Biochemist: The target is dynactin subunit 1: MSLQLGSRVEVTGKNVLGTVAYLGNTSFAVGKWVGIILDEPKGKNNGLVNGKQYFECDENCGLFVKQNQLTLIDESGNRIDLSSLETSTPASKLVTPKAGSRLSR

The starting antibody Fv, numbered sequentially along each chain, is: VH: QVQLVQSGSELKKPGASVKVSCKASGYTSTSFWMHWVRQAPGQGLEWMGWITFGSGKLTYADDFKGRFVFSLDTSVSTAYLQISSLKAEDTAVYYCARFIQPRFKKGYWGQGTLVTVSS VL: DIVMTQSPLSLPVTPGEPASISCKSSQSYDEEFDPGQYLAWYLQKPGQSPQLLIYWISKRASGVPDRFSGSGSGTDFTLKISRVEAEDVGVYYCKQHSDGIAFGQGTKLEIK

Modelled complex:
Amino acid sequence: MSLQLGSRVEVTGKNVLGTVAYLGNTSFAVGKWVGIILDEPKGKNNGLVNGKQYFECDENCGLFVKQNQLTLIDESGNRIDLSSLETSTPASKLVTPKAGSRLSR
Amino acid sequence: QVQLVQSGSELKKPGASVKVSCKASGYTSTSFWMHWVRQAPGQGLEWMGWITFGSGKLTYADDFKGRFVFSLDTSVSTAYLQISSLKAEDTAVYYCARFIQPRFKKGYWGQGTLVTVSS
Amino acid sequence: DIVMTQSPLSLPVTPGEPASISCKSSQSYDEEFDPGQYLAWYLQKPGQSPQLLIYWISKRASGVPDRFSGSGSGTDFTLKISRVEAEDVGVYYCKQHSDGIAFGQGTKLEIK
């Protein structure tokens, strides 16, 4: 199981679908980020953040989140919860990432 | 249906100015990116920069800082490219473009505007 | 500044045969999560505006036949046409996003 450009996702807590448009580091914050083009204007940017163009979309359709804030929607419509794969809490990290979850890509 | 319709061809003398228009239609939003691309006769595509509807933020490629000015009229969903102090080397087709809307798997280009600068 | 270099610049092809066009960037995008992989391919048919064929390296635009495919990583990208048809004639451009936007110099595909 893995995100890639073009993956369909749902953002936890926003009740909105989107398409992954960016995967990687950013200049505005540490760590790995996922840039999403939302189907509705429920985001915070247009893909340009602090002078760097990460992707392009209509204003307020862009949003950066961490992978664990996403549910992957596969081609069959199945929902795949990504919160167990990457968490910011040390206790979850000590317990959670055994080989099985990483093999579901 | 999304369309980008540009103004007609122009014949100008060196030193004059020209203003090319690009009208966007079929959008439900007025907050999107517009790119400008130049193609000199027999040559490849050359990116000139972008402007965003909504905020009006813009950037120019290095070779286009100076005589080239992007602007907008959001009330009629139209982007403009103005070229001042025209030179023979400005002879080209100028395109407006929205490179990609991933949700619809589409990009959009205007039909191009030929600007000819001749003495 | 990023430079995109295409090869070949001229590509005569017999109808029904495959074609392959290379695009190489002057900057590497080898990092696992580097976003610079916004590589796209365009076709400009004679007398027409460019049209999008492929975006994000390998995603076909709407209406593009499946004989067109894109691939690549790092600095090396390829557009393939499995069986060239007469309607495929024109100039193919790659385009990369990074700190700026750059087009390749174009590959003219012709029927021989």

Structural biologist: All structures and effects here come from computation, not from experiment.

Biochemist: What does heavy H35N/light H97R do?

Structural biologist: Its predicted effect is strongly negative, so the start remains the reference. Both histidines, in CDR-H1 and CDR-L3, hydrogen-bond to target E56. The new design has no reliable pose, so the histidines may anchor that carboxylate, but neither substitution can be blamed individually.

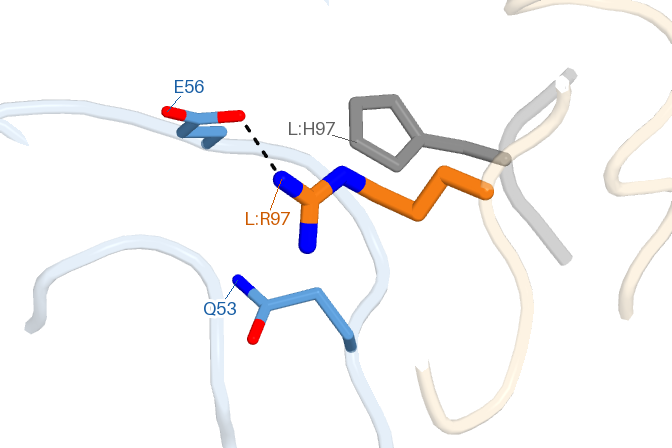
Light H97R near target Q53 and E56, with the old side chain gray, the new one orange and target residues blue. Each close-up shows one of several predicted models, with close polar atoms joined by dashes; the description keeps to bonds found in a majority of the models.

Biochemist: And heavy W50I?

Structural biologist: Strongly negative again in the prediction. The CDR-H2 tryptophan rests against target L48, and with isoleucine the complex cannot be modelled with confidence. Being hydrophobic is apparently not enough here; the broad ring may be needed.

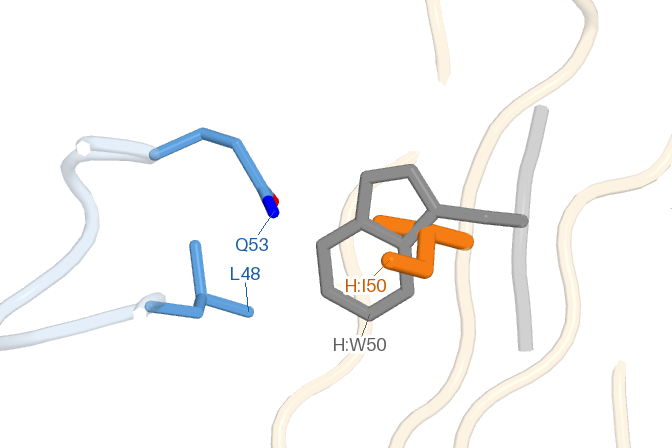
Heavy W50I near target L48 and Q53.

Biochemist: What about light F33G/D34S, in CDR-L1?

Structural biologist: The predicted effect is positive, and this becomes the reference. The phenylalanine lies against target L23, G24 and K32, whereas glycine only grazes Y22 and L23. The serine makes no lasting contact, and light H97 gains packing against target Q53. A more flexible, less acidic loop may settle better, though the substitutions cannot be separated.

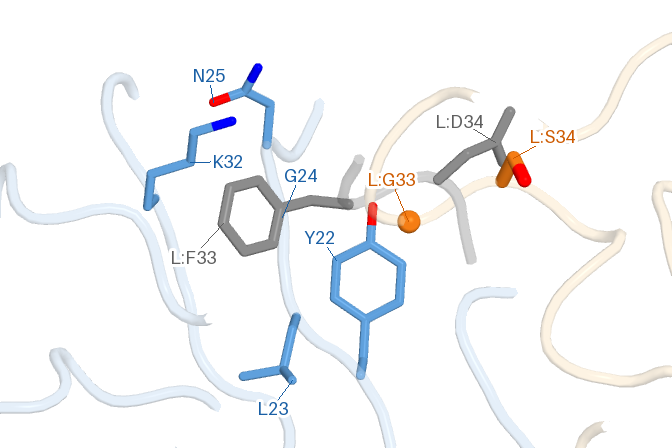
Light F33G/D34S near target Y22, L23, G24, N25 and K32.

Biochemist: How does heavy W33Y/light P35E fare?

Structural biologist: The predicted effect is strongly negative, with no dependable pose. In the reference, heavy W33 of CDR-H1 hydrogen-bonds to the backbone of target N46 and C57 and sits against N46, L48, Q53 and E56. Light P35 has no stable contact, but may shape CDR-L1. Either change could be responsible.

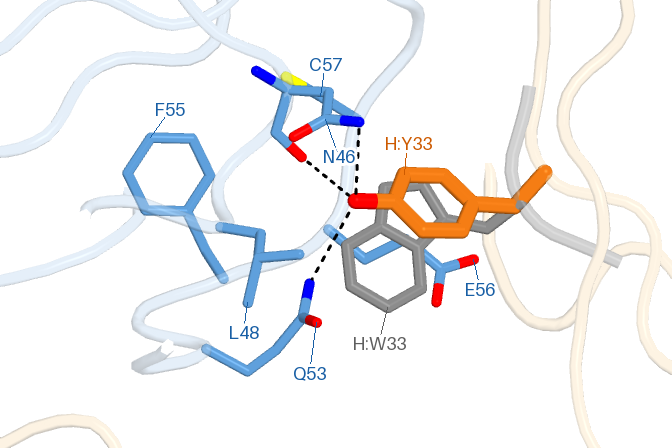
Heavy W33Y near target N46, L48, Q53, E56 and C57.

Biochemist: And heavy W33Y/light I57V?

Structural biologist: This one is predicted to be negative. Tyrosine hydrogen-bonds to target N46, but loses the C57 backbone bond and the packing on L48 and Q53. The pose moves, separating heavy S29 from target D58 and light H97 from target Q53. Light 57, in CDR-L2, holds no contact either way, which makes the tyrosine the likelier cause.

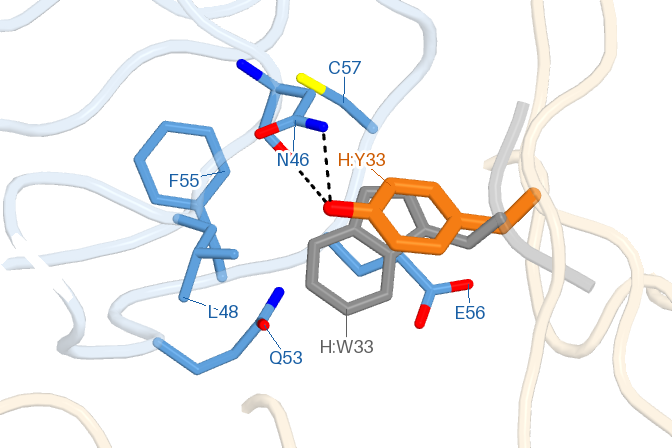
Heavy W33Y near target N46, L48, Q53, E56 and C57.

Biochemist: What happens with light Q37I?

Structural biologist: The predicted effect is negative. This CDR-L1 glutamine leans on target L5, and isoleucine fails to keep the contact despite being more hydrophobic. As the pose shifts, heavy W50 leaves target L48 and light H97 loses its hydrogen bond to target E56. Branching near the backbone may suit the loop poorly.

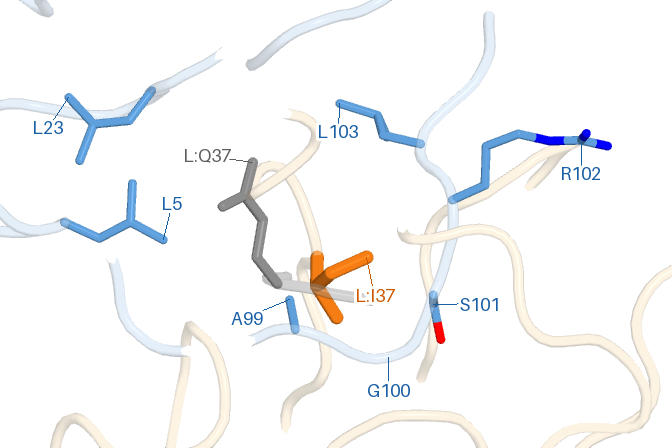
Light Q37I near target L5, L23 and the stretch from A99 to L103.

Biochemist: What about heavy S29R/F32L with light Y38K?

Structural biologist: The predicted effect is neutral, so the reference stays. Arginine loses the serine's contact with target D58, and heavy 32 only brushes D58 either way. Lysine keeps the tyrosine's hydrogen bond to the target A21 backbone but not the one to Y54. Heavy R103 gains a bond to the target D39 backbone, perhaps compensating.

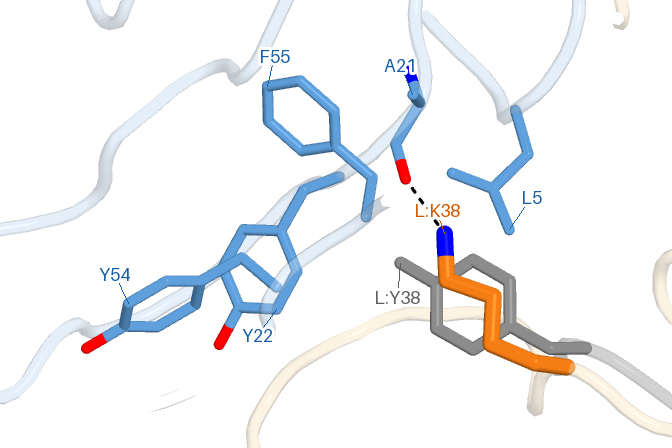
Light Y38K near target L5, A21, Y22, Y54 and F55.

Biochemist: What does heavy W33Y do alone?

Structural biologist: It has a strongly negative predicted effect. Tyrosine hydrogen-bonds to target Q53, but gives up the N46 and C57 backbone bonds and the L48 contact. Light H97 loses its bonds to target Q53 and E56, and heavy R103 trades its salt bridge with target D39 for a backbone bond. In this reference, tryptophan seems to support the surrounding network.

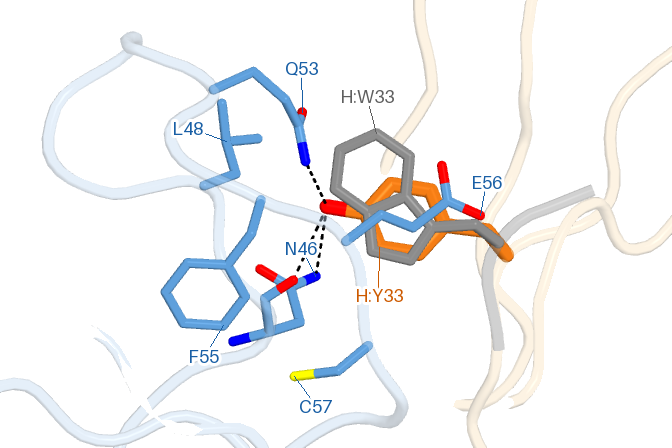
Heavy W33Y near target N46, L48, Q53, E56 and C57.

Biochemist: And light E32T/S58G/K59V?

Structural biologist: The prediction shows a negative effect. Light K59, in CDR-L2, hydrogen-bonds to the target L5 backbone, which a valine side chain cannot do. Light 32 stays peripheral and light 58 makes no firm contact. The lost bond may outweigh new contacts of heavy R103 with target D39 and light W56 with target I37, but it is not isolated.

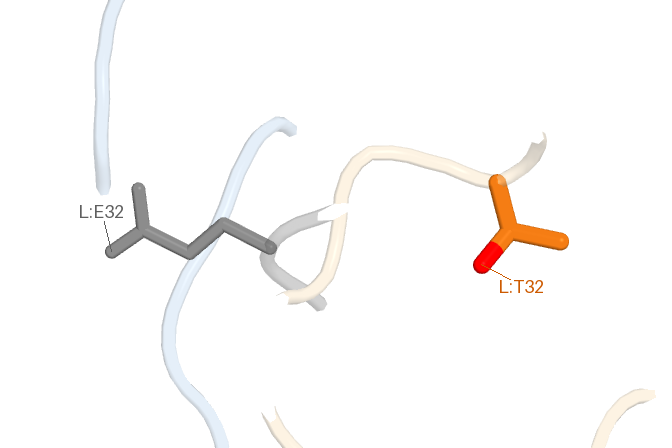
Light E32T, with the old binder laid onto the new pose and no target residue close enough to draw.

Biochemist: How about light P35E by itself?

Structural biologist: Its predicted effect is negative. Unlike proline, glutamate has a backbone NH, and the position now forms a main-chain hydrogen bond with target L23. Light E31 also reaches target N25. These gains do not explain the outcome; proline's rigidity may be worth more.

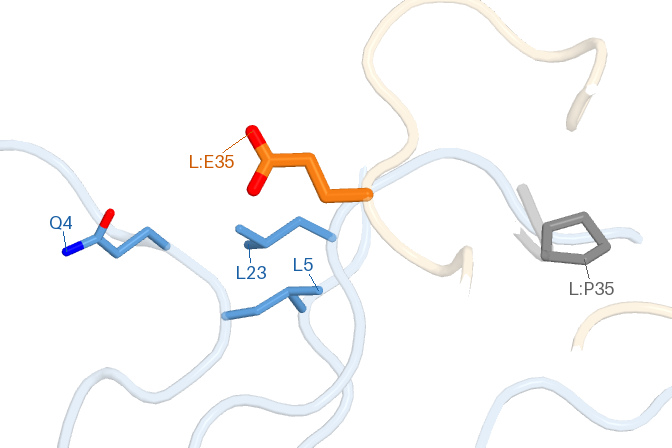
Light P35E near target Q4, L5 and L23, with the old binder laid onto the new pose.

Biochemist: What about light G36V?

Structural biologist: The predicted effect is negative. Neither residue makes a lasting contact from this CDR-L1 position, yet light H97 loses its hydrogen bond to target E56. The influence is presumably indirect, through loop shape.

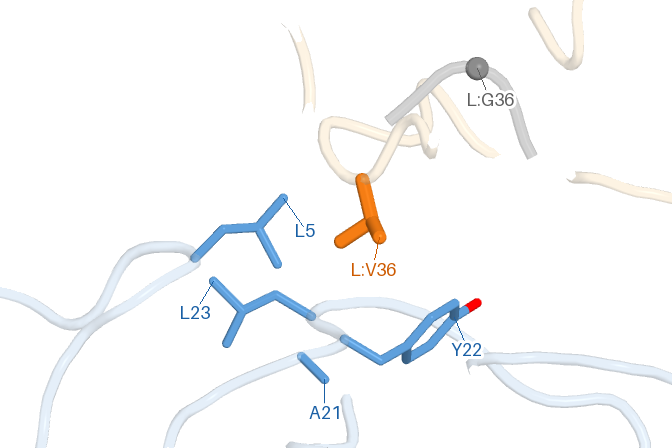
Light G36V near target L5, A21, Y22 and L23, with the old binder laid onto the new pose.

Biochemist: And light E32D/Y38W/D99V?

Structural biologist: A positive predicted effect makes this the new reference. Tryptophan keeps the target A21 backbone bond, drops the Y54 bond and spreads over I37, F55 and E56. Light D32 meets target K32, while light 99, in CDR-L3, still only skims target Q53. Heavy S29 loses its packing on target D58. The larger ring covering hydrophobic surface is a plausible explanation, though the credit is shared.

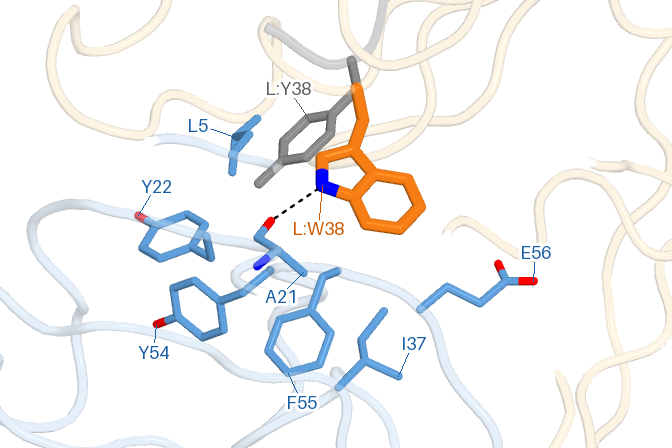
Light Y38W near target A21, I37, Y54, F55 and E56.

Biochemist: What does heavy W33T/light D32S do?

Structural biologist: The predicted effect is neutral, and the reference is kept. Threonine retains only the tryptophan's contact with target E56. Serine leaves target K32 and grazes N25, and light W56 loses target T19. The contacts do not explain this tolerance, but tryptophan at heavy 33 is evidently not always required.

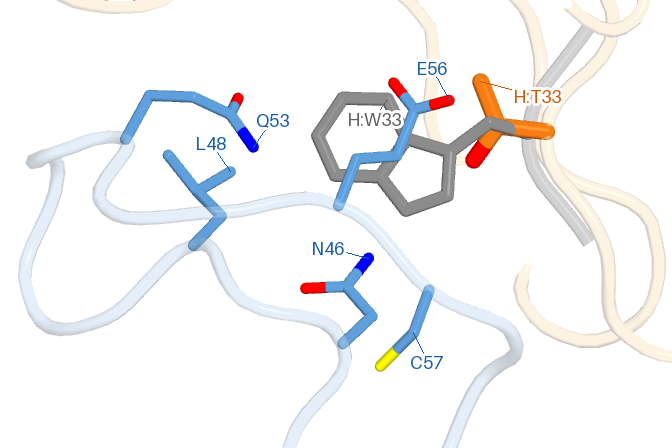
Heavy W33T near target N46, L48, Q53, E56 and C57.

Biochemist: And heavy S29L/P102D?

Structural biologist: Strongly negative, according to the prediction. Leucine makes no stable contact. In CDR-H3, proline sits on target I37, whereas aspartate hydrogen-bonds to T19 instead. The pose changes: heavy R103 switches its salt bridge from target D39 to D58, light W38 loses its target A21 bond, and light W56 leaves target L5. A charge probably suits the I37 surface poorly, though the leucine may contribute.

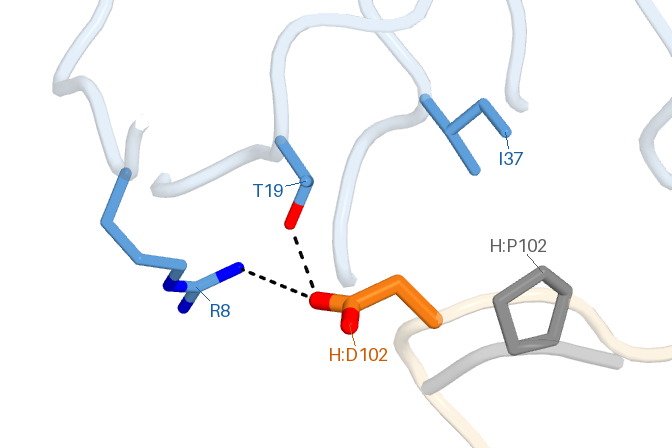
Heavy P102D near target R8, T19 and I37.

Biochemist: What does light G36V do in the current reference?

Structural biologist: Here the predicted effect is positive, and it is carried forward. Valine still has no steady contact. Heavy W50 gains a hydrogen bond to target Q53, heavy R103 one to the target D39 backbone, and light E31 meets target K52, although light H97 loses packing on target E56. The reversal suggests that valine's effect on the loop depends on the intervening substitutions at light 32, 38 and 99.

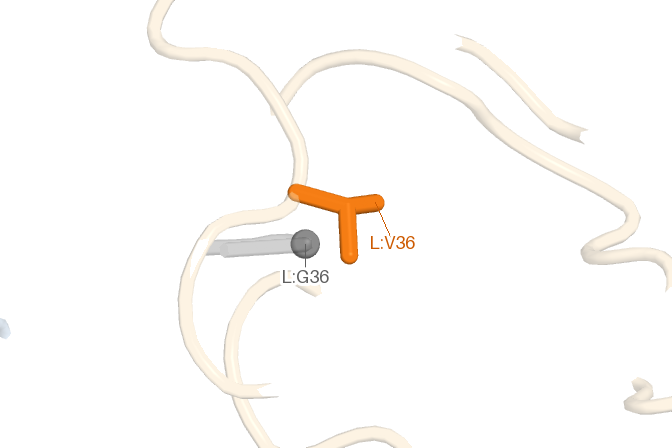
Light G36V, with no target residue close enough to draw.

Biochemist: And heavy W33Y in this setting?

Structural biologist: The predicted effect is neutral, so tryptophan stays. Tyrosine hydrogen-bonds to target N46 and Q53 but loses C57 and L48. Heavy W50 and light H97 lose their bonds to target Q53, while heavy K57 takes up target L48 and light H97 regains packing on target E56. These replacements may be why tyrosine is now tolerated.

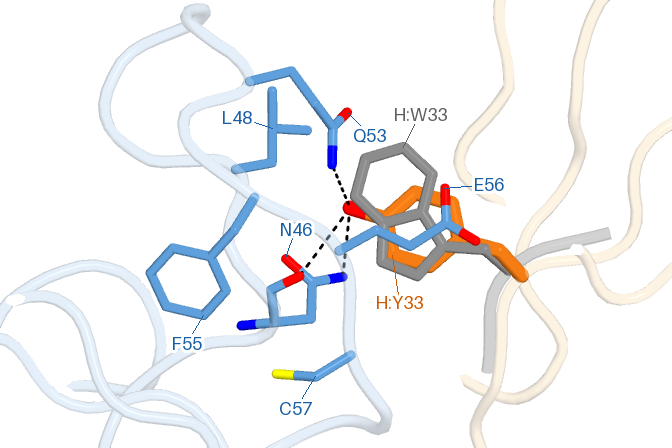
Heavy W33Y near target N46, L48, Q53, E56 and C57.

Biochemist: What about light P35E/W38Y?

Structural biologist: Together they have a strongly negative predicted effect. Glutamate bonds to the target L23 backbone and forms a salt bridge with K32. Tyrosine touches target L5 and regains the Y54 bond, but uncovers I37, F55 and E56. Light D30 and E31 lose target K52, and light D32 loses T26. The new salt bridge may pull CDR-L1 away from better contacts, though the smaller ring could matter too.

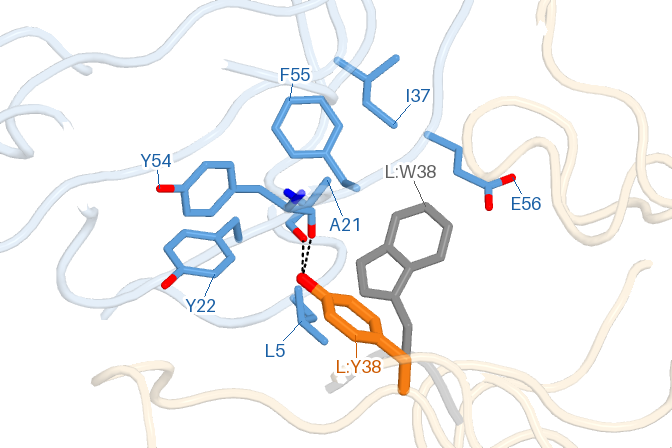
Light W38Y near target L5, A21, I37, Y54, F55 and E56.

Biochemist: And heavy F32L with light D30Q/D32P?

Structural biologist: The predicted effect is strongly negative. Both light aspartates form salt bridges with target K52, which neither glutamine nor proline can replace. Leucine loses a faint contact with target D58. Hydrogen bonds from heavy S31, W33 and W50 to target E59, N46 and Q53, respectively, also disappear. Lost charge pairing is the likeliest cause, as F32L appears in an earlier neutral design.

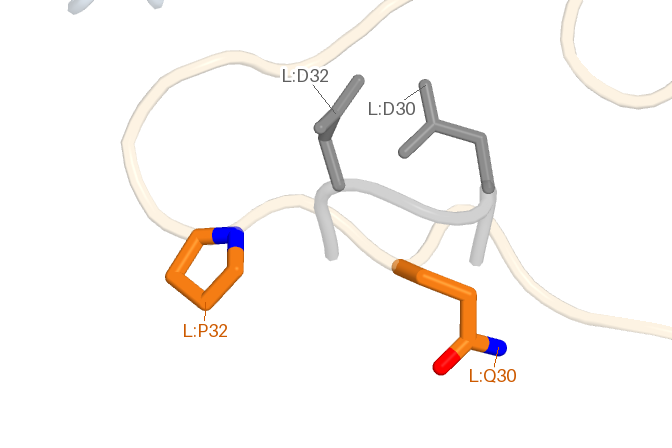
Light D32P and D30Q, with the old binder laid onto the new pose and no target residue close enough to draw.

Biochemist: Which design is best overall?

Structural biologist: The current reference, with light E32D/F33G/D34S/G36V/Y38W/D99V and an unchanged heavy chain. Its predicted effect relative to the start is strongly positive, and its interface is modelled with confidence: VH: QVQLVQSGSELKKPGASVKVSCKASGYTSTSFWMHWVRQAPGQGLEWMGWITFGSGKLTYADDFKGRFVFSLDTSVSTAYLQISSLKAEDTAVYYCARFIQPRFKKGYWGQGTLVTVSS VL: DIVMTQSPLSLPVTPGEPASISCKSSQSYDEDGSPVQWLAWYLQKPGQSPQLLIYWISKRASGVPDRFSGSGSGTDFTLKISRVEAEDVGVYYCKQHSVGIAFGQGTKLEIK

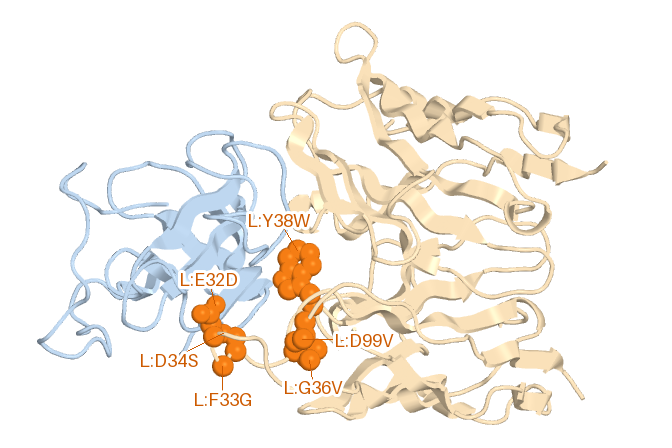
The whole final complex, with the target pale blue, the binder pale orange and side chains that differ from the start as orange spheres.

Biochemist: So what does this target want from a binder?

Structural biologist: The predictions favor hydrogen-bonding histidines at heavy 35 and light 97 around target E56, and large aromatics on the hydrophobic patches: heavy W50 on target L48, light W38 over target I37 and F55, and light W56 along target L5, G6, T19 and A21. Tryptophan is the safest choice at heavy 33, although smaller residues are tolerated in later designs.

Complementary charges complete the modelled interface, with heavy R98 and R103 facing target D58 and D39, and light D30 and D32 facing target K52. In CDR-L1, the predictions favor small residues at light 33 and 34, proline at 35, glutamine at 37, and valine at 36 only alongside the other retained substitutions.

They disfavor isoleucine at heavy 50 or light 37, glutamate at light 35, and designs that put an acid at heavy 102, remove the hydrogen-bond donor at light 59 or neutralize the aspartates facing target K52.